# Mutating an antibody Fv against a bacterial glycosyltransferase

The target is a glycosyltransferase from Gammaproteobacteria, or possibly one domain of it.

Target sequence: MKVALISQNASPGLMIFRKDFIEYLVLAGHDVFLFAIDYSELTRSLVEDMGAIAVDYSLSKTGITPFKDIKDTWLLSRKLKELKVDVTFSFFIKPSIYGTIAAKIASVPRRIAMLEGLGYIHS

Starting antibody Fv: VH: EVQLEESGPELVRPGTSVKISCKASGYNSTSLYLGWVKQRPGHGFEWIGDINLKKGTTTNNEKFRGKAILTADTSSSTAYMQLSSLTSEDSAVYFCARFIGSSRLIAYWGQGTSVTVSS VL: DIVLTQAAFSNPVTLGASASISCRSSKSLVNSDGKTSLYWYLQKPGQSPQLLIYQASIRISGAPDRFSGSGSGTDFTLRISRVEAEDVGVYYCAQSLDLPITFGGGTKLEIK

Predicted starting complex, target first:
């Protein structure tokens, strides 16, 4: 399968937090695409060393920016369609909202949002 | 999905060289670590080395220094291994494999390339 | 180099019985992060090896749940409950704690 993990920041701490999940998916034979907004050469290399693919995308961190948010969602949907993603996992509130919308526009069959708390998973 | 396609069987003479290839297909191919593991009856598996397709950097087993040279063509997502000064001890099946860079775990293996060195 | 020692043959087992395959390391395989760099591979006759277990005890997705890995430090065991005919092959342990990556000699599982 082609699996997209949609997050906000590409911090090294967030990579360590999800390292075991990413490794499990890679060893299961999946193509794992890790979407983030602020990749550096270091954080991109960390993703690649786990066997995943770093993918840049755009999302405003704060507030509501209607035209930019619509544009960002459309571009994300096009990228998901281009990569032929089969399932999305979205993290944090804003990436979960816009990532799910973009995934629906791209006709991604499975869309899962990982909200903090007791681990609710929705498709 | 990433797949490994190795070059076909080789029948070669002692003292010559051979170059075998492993092509990765799929979106993950440019960020892959690919490498080779040698299998001979009675000798089990021996790791030869791996190469990062994007960076071109190699990690090599000292046992194969001067014997095996790993190279890559990033544009075609292909790794190569050249074996030189071939002897009967080089007759083996050489498996291309995908390595995970952080753990050096072999995630999966190609079908193997048989190299037969005959006089 | 880290040496991994396996017996060349297991005792033949009947279908449905349990089998155990041992691997002993010349050095502790526990990494600085507390994880164990030991892996189990199966090579079925005429096939390429396939990964079954990583970090000594974690089964990959798609590996049958009758396979389990255990052990710590230097002594490791792969257990196969309810052995099936398709489980025939040679089982290898491997380590990636230190370079060079090394493999056990392999243990052949035979059915009576």
């Amino acid at each position: 399968m082609k699996v997209a993990l949609i997050s906000q920041n590409a911090s090294p701490g967030l990579m360590i937090f999800r390292k075991d999940f990413i490794e499990y998916l890679v060893l299961a034979g999946h193509d794992v695409f890790l979407f983030a907004i602020d990749y550096s050469e270091l954080t991109r290399s960390l993703v690649e060393d786990m066997g995943a693919i770093a993918v840049d995308y755009s999302l405003s961190k704060t507030g509501i920016t209607p035209f930019k948010d619509i544009k960002d969602t459309w571009l994300l949907s096009r990228k998901l369609k281009e990569l032929k993603v089969d399932v999305t996992f979205s993290f944090f509130i804003k990436p979960s909202i816009y990532g799910t919308i973009a995934a629906k526009i791209a006709s991604v069959p499975r869309r899962i949002a990982m909200l903090e708390g007791l681990g609710y998973i929705h498709s | 999905e990433v797949q490994l396609e190795e070059s076909g069987p080789e029948l070669v003479r002692p003292g010559t060289s051979v170059k075998i290839s492993c092509k990765a297909s799929g979106y993950n191919s440019t960020s892959l670590y690919l490498g080779w593991v040698k299998q001979r009856p009675g000798h089990g598996f021996e790791w030869i080395g791996d190469i990062n397709l994007k960076k071109g950097t190699t990690t090599n087993n000292e046992k194969f220094r001067g014997k095996a040279i790993l190279t890559a063509d990033t544009s075609s997502s292909t790794a190569y291994m050249q074996l030189s000064s071939l002897t009967s001890e080089d007759s083996a099946v050489y498996f291309c494999a995908r390595f995970i860079g952080s753990s050096r775990l072999i995630a999966y293996w190609g079908q193997g390339t048989s190299v037969t060195v005959s006089s | 180099d880290i040496v991994l020692t396996q017996a060349a043959f297991s005792n033949p087992v009947t279908l449905g019985a349990s089998a155990s395959i041992s691997c002993r390391s010349s050095k502790s395989l526990v990494n600085s992060d507390g994880k164990t760099s030991l892996y189990w591979y199966l090579q079925k006759p005429g096939q390429s090896p396939q990964l079954l277990i990583y970090q000594a005890s974690i089964r990959i997705s798609g590996a049958p749940d009758r396979f389990s890995g255990s052990g710590s430090g230097t002594d490791f065991t792969l257990r196969i409950s309810r052995v099936e005919a398709e489980d025939v092959g040679v089982y290898y342990c491997a380590q990636s704690l230190d370079l060079p990556i090394t493999f056990g000699g392999g243990t052949k599982l035979e059915i009576k």

The site lies mainly on two helical stretches of the target, K19 to A28 and S45 to M50, with neighboring loops and strands. It mixes acidic side chains (D20, E23, E48, D49) with hydrophobic ones (L27, F33, M50, I53).

Antibody residues are labeled heavy or light and numbered sequentially along each chain, not by an antibody numbering scheme. All structures and outcomes here are computed, not measured. Each step mutates the running best, initially the starting design, and is compared with it.

## Step 1: heavy S102R

Heavy S102, in CDR-H3, rests against target D49 and hydrogen-bonds to its backbone through both main chain and side chain. Arginine is predicted to leave binding about the same and is not kept.

It only grazes D49, while heavy R104 gains a salt bridge to target E23 and approaches the like-charged target K19. These gains and losses may cancel.

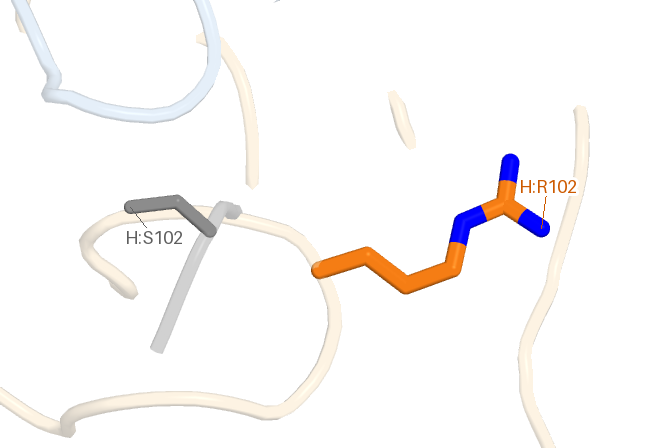
Heavy S102R, with the old binder laid onto the new pose, the old side chain gray and the new one orange; target residues, blue in close-ups, are too distant to be drawn here. Here and below, any dashes link polar atoms that lie close in one sampled model; the discussion ignores those that don't recur across predictions.

## Step 2: heavy I100Y

Heavy I100, also in CDR-H3, packs against target M50. Tyrosine is predicted to impair binding, so isoleucine stays.

The mutant has no reliable pose from which to read contacts. Possibly the ring is too bulky for the space beside M50.

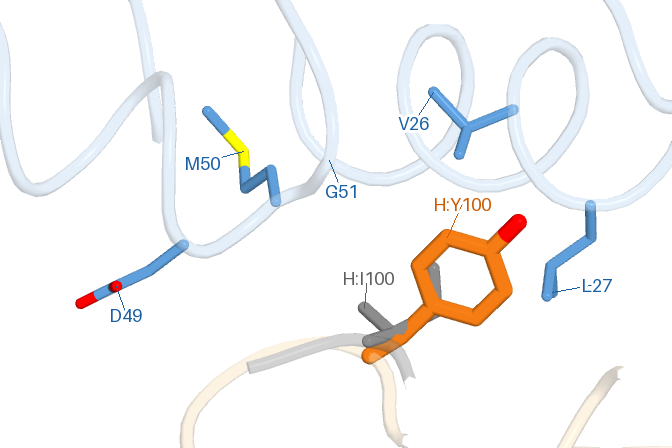
Heavy I100Y with target V26, L27, D49, M50 and G51.

## Step 3: heavy S102Y

Tyrosine replaces the serine that hydrogen-bonds twice to target D49. The mutation is predicted to be harmless, but brings no gain and is set aside.

The backbone bond survives, and the ring lies against target K19 and D49. That packing may offset the lost side-chain bond.

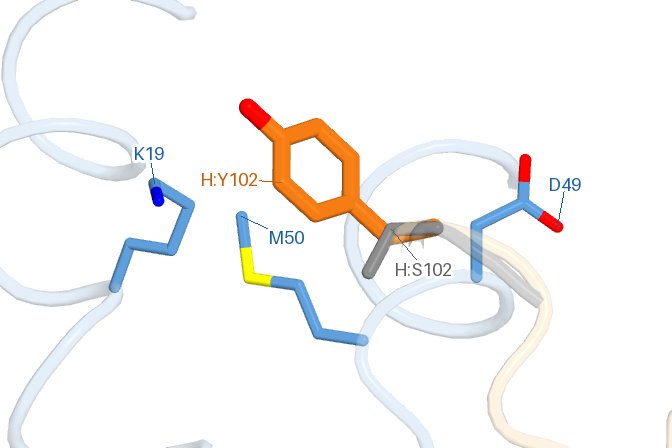
Heavy S102Y with target K19, D49 and M50.

## Step 4: heavy Y33N

In CDR-H1, heavy Y33 hydrogen-bonds to target D49. With asparagine, predicted binding hardly changes, and the running best stands.

The shorter residue makes no lasting target contact, and heavy S31 loses touch with target E48. Neither contact appears essential here.

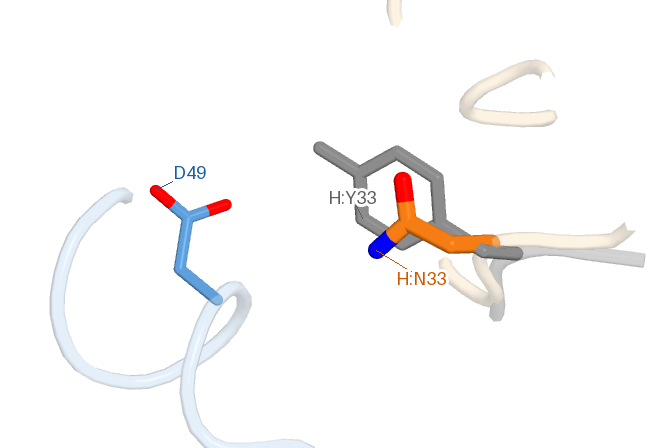
Heavy Y33N with target D49.

## Step 5: heavy S102D

This mutation puts aspartate in place of the serine bonded to target D49. It is predicted to weaken binding greatly and is dropped.

No dependable pose emerges. Since the much larger arginine and tyrosine are tolerated, the likely problem is a negative charge beside the acidic D49.

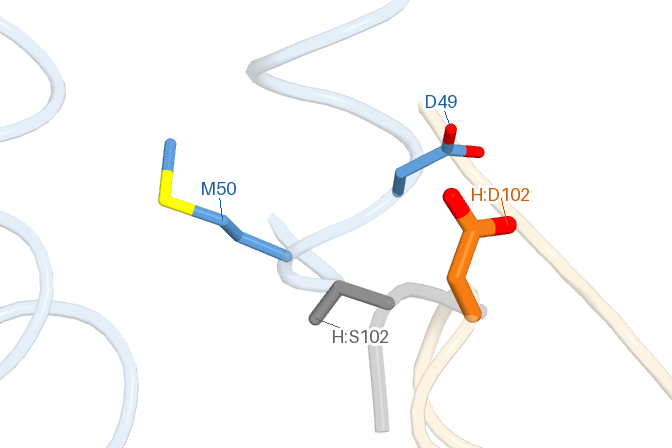
Heavy S102D, laid onto the earlier design's pose, with target D49 and M50.

## Step 6: light Y54K

Light Y54 is a framework residue that leans on target L27. Lysine is predicted to diminish binding, and tyrosine is retained.

The mutant cannot be placed with confidence. A flexible, charged side chain is plausibly a poorer partner for leucine than an aromatic ring is.

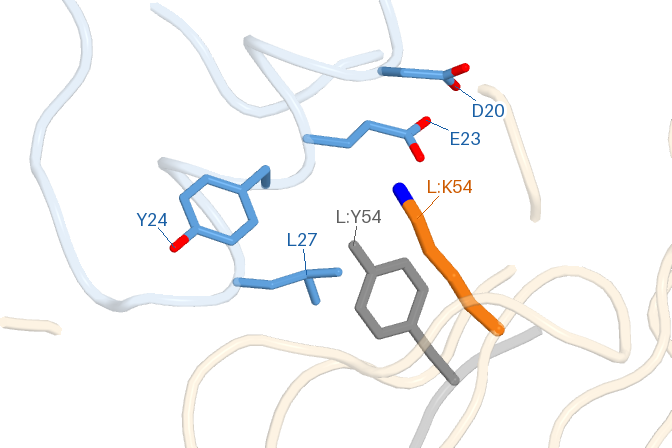
Light Y54K with target D20, E23, Y24 and L27.

## Step 7: heavy L32W

Heavy L32 sits in CDR-H1 without a steady target contact. Tryptophan is predicted to improve binding, and this design becomes the running best.

The new residue has no steady contact either, so contacts do not explain the gain. It might support the loop from within the antibody.

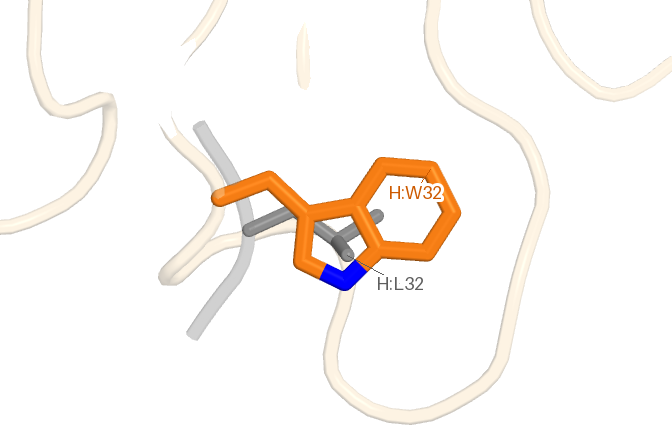
Heavy L32W, with no target residue near enough to be drawn.

## Step 8: heavy G101P + heavy S102K

Both CDR-H3 residues bond to the backbone of target D49, and the serine also packs against target D49 and M50. The pair is predicted to be harmful and is discarded.

Lysine keeps only the main-chain bond. Proline touches D49 but, lacking an amide hydrogen, cannot donate such a bond. Heavy S31, Y33 and K55 lose contacts, and light K35 nears the like-charged target K19, although heavy Y108 gains contact with target G29. Proline is a reasonable suspect, but its effect is not isolated.

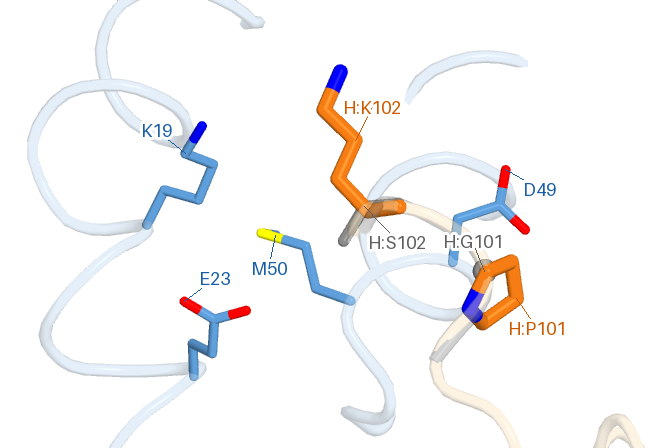
Heavy G101P + heavy S102K with target K19, E23, D49 and M50.

## Step 9: heavy I100R + light R59S

Heavy I100 contacts target M50, while light R59, in CDR-L2, just brushes target Y24. Together the mutations are predicted to impair binding severely, and neither is kept.

There is no trustworthy pose. Placing a charge at a hydrophobic contact could be costly, though the light-chain change may also contribute.

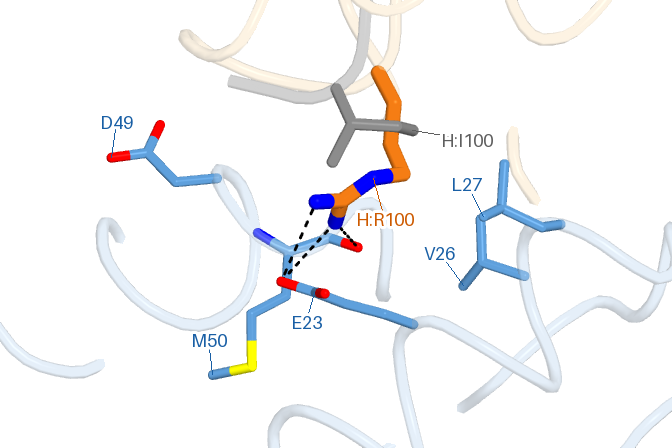
Heavy I100R with target E23, V26, L27, D49 and M50.

## Step 10: heavy G101N

Heavy G101 meets target D49 through a backbone hydrogen bond. Asparagine is predicted to be neutral for binding, so the running best is unchanged.

It preserves the bond and adds packing on D49, while the light chain gains contacts with target D20 and Y24. The position apparently has room for a side chain, but extra contacts need not bring a benefit.

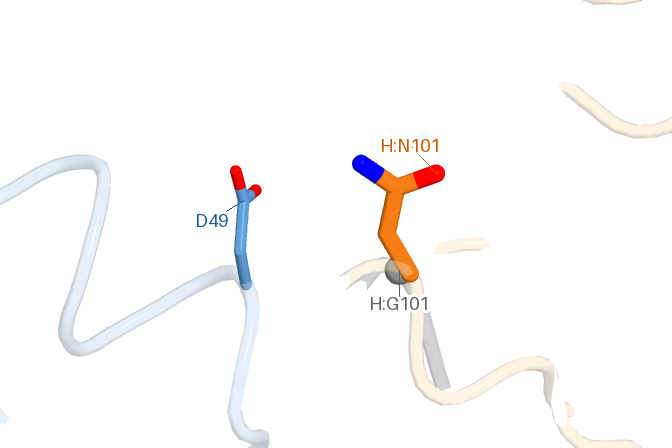
Heavy G101N with target D49.

## Step 11: heavy I100N

Asparagine, similar in size but polar, replaces the isoleucine on target M50. This is predicted to weaken binding and is not carried forward.

It only skims target E23, D49 and M50. Heavy S102 loses its side-chain bond to D49, and heavy S31 and light L51 lose packing. Along with the tyrosine result, this suggests a need for a compact hydrophobic residue.

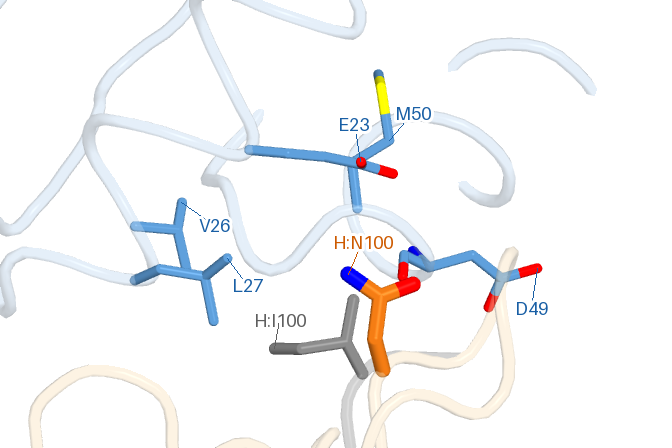
Heavy I100N with target E23, V26, L27, D49 and M50.

## Step 12: heavy Y27F + light I60A

Heavy Y27, in CDR-H1, lies against target F33 and I53; light I60, in CDR-L2, has no stable target contact. The combination is predicted to diminish binding sharply and is dropped.

Phenylalanine keeps target I53 but trades F33 for D31, and alanine makes no steady contact. So small a shift hardly explains the loss. Either the missing hydroxyl or altered packing within the light chain could matter.

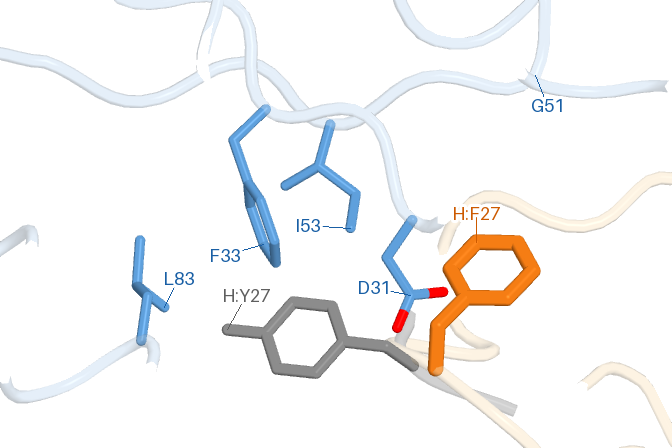
Heavy Y27F with target D31, F33, G51, I53 and L83.

## Step 13: heavy N52K + heavy G101M

Heavy N52, in CDR-H2, makes no consistent target contact, and heavy G101 has its backbone bond to target D49. The pair is predicted to strengthen binding, and both mutations enter the running best.

Lysine forms a salt bridge with target E48. Methionine keeps the backbone bond and packs against D49, while heavy K55 loses its bond to target S45. Charge pairing and added packing may both help, but the credit cannot be divided.

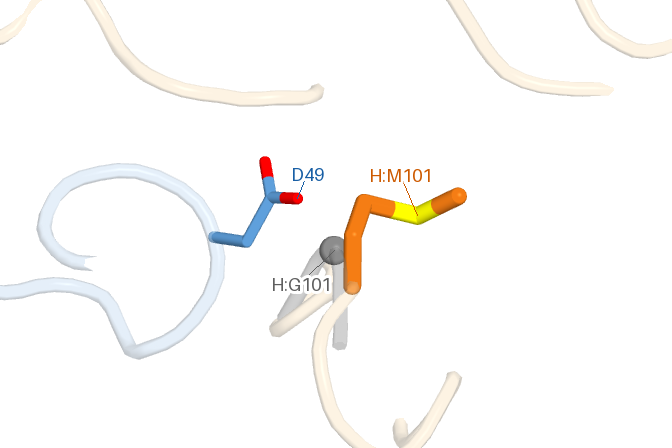
Heavy G101M with target D49.

## Step 14: heavy S102G

Heavy S102 now hydrogen-bonds to target E23, besides bonding to target D49 and packing on D49 and M50. Glycine is predicted to be harmful, so serine stays.

Only the main-chain bond remains at this position, though heavy Y27 gains contact with target L83. Glycine offers nothing in place of the serine side chain and may also loosen the loop.

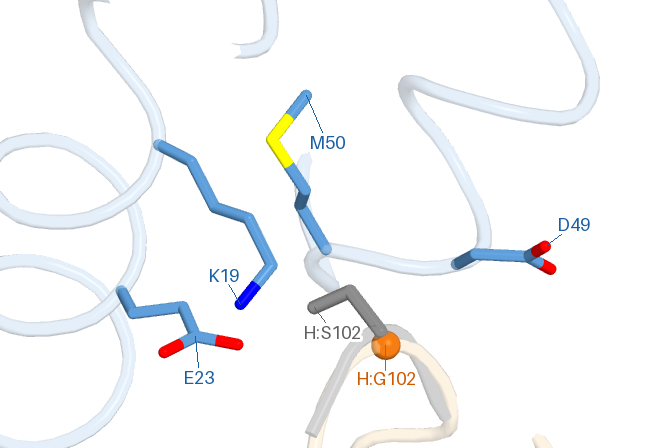
Heavy S102G with target K19, E23, D49 and M50.

## Step 15: heavy S102D + light S61T

Heavy S102 engages target E23, D49 and M50, and light S61, in CDR-L2, touches target Y24. Changing both is predicted to impair binding, and the running best stands.

Aspartate forms a salt bridge with target K19 but lacks serine's side-chain bonds. Threonine bonds to target Y24 and touches target A28, and light I60 reaches target L27. Repulsion from target E23 and D49 may outweigh these additions, consistent with step 5, though threonine's own effect is unknown.

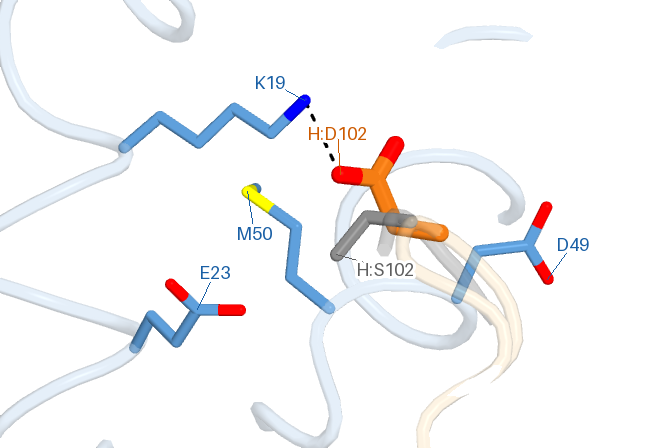
Heavy S102D with target K19, E23, D49 and M50.

## Step 16: heavy N28V + heavy M101I

Heavy N28, in CDR-H1, rests on target I53, while heavy M101 packs against and bonds to target D49. These mutations are predicted to weaken binding and are not kept.

Valine loses the I53 contact, whereas isoleucine preserves both interactions with D49. The lost contact may be responsible, or side chains that branch near the backbone may suit these loops poorly.

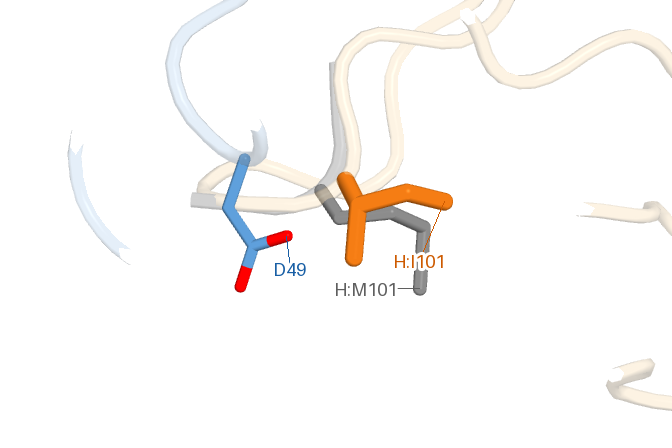
Heavy M101I with target D49.

## Step 17: heavy S103L

Heavy S103, in CDR-H3, hydrogen-bonds to target K19 and E23. Leucine is predicted to boost binding and joins the running best.

It gives up both bonds and packs against E23. Heavy Y108 gains packing and a hydrogen bond at target L27, and heavy K52 adds packing on target E48, while light L51 leaves target L27. The lost bonds may be worth little in competition with water, so that the new contacts more than repay them.

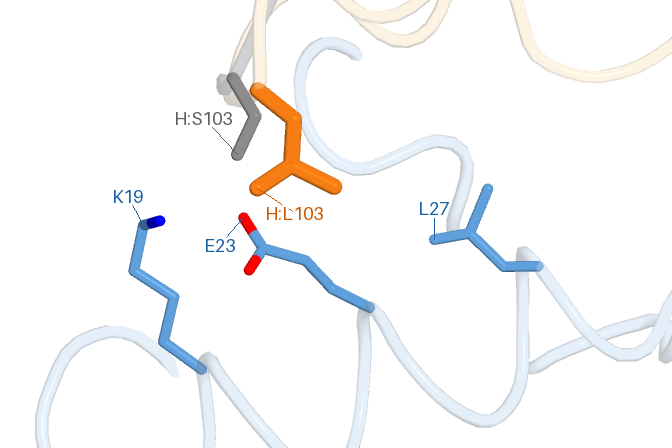
Heavy S103L with target K19, E23 and L27.

## The design with heavy L32W + N52K + G101M + S103L

The overall best design is: VH: EVQLEESGPELVRPGTSVKISCKASGYNSTSWYLGWVKQRPGHGFEWIGDIKLKKGTTTNNEKFRGKAILTADTSSSTAYMQLSSLTSEDSAVYFCARFIMSLRLIAYWGQGTSVTVSS VL: DIVLTQAAFSNPVTLGASASISCRSSKSLVNSDGKTSLYWYLQKPGQSPQLLIYQASIRISGAPDRFSGSGSGTDFTLRISRVEAEDVGVYYCAQSLDLPITFGGGTKLEIK

It is predicted to bind far better than the starting design, and its interface is modelled with confidence. The light chain is unchanged.

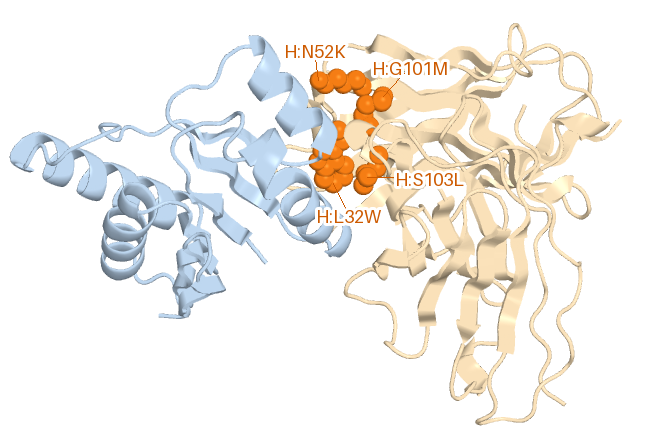
The whole final complex, with the target pale blue, the binder pale orange and the side chains that differ from the start as orange spheres.

## What this target wants from a binder

The predictions favor a CDR-H3 that bonds to the backbone of target D49 through heavy positions 101 and 102, with isoleucine at heavy 100 against target M50. Serine suits heavy 102, although arginine and tyrosine are tolerated in the starting design. Leucine is preferred to serine at heavy 103, beside target E23.

Around this core, they favor lysine at heavy 52, joining heavy K54 at target E48, in combination with methionine at heavy 101. Tryptophan at heavy 32 is favored without any steady target contact. The best model also keeps heavy Y27 on target F33 and I53, and light Y54 on target L27, whereas heavy Y33 appears replaceable.

The predictions argue against aspartate or glycine at heavy 102, bulky or polar residues at heavy 100, and lysine at light 54. Proline or isoleucine at heavy 101, heavy N28V, heavy Y27F and light I60A call for caution, though each is tested only within a pair. Overall, they favor preserving the backbone bonds and hydrophobic contacts while matching charges to a largely acidic site.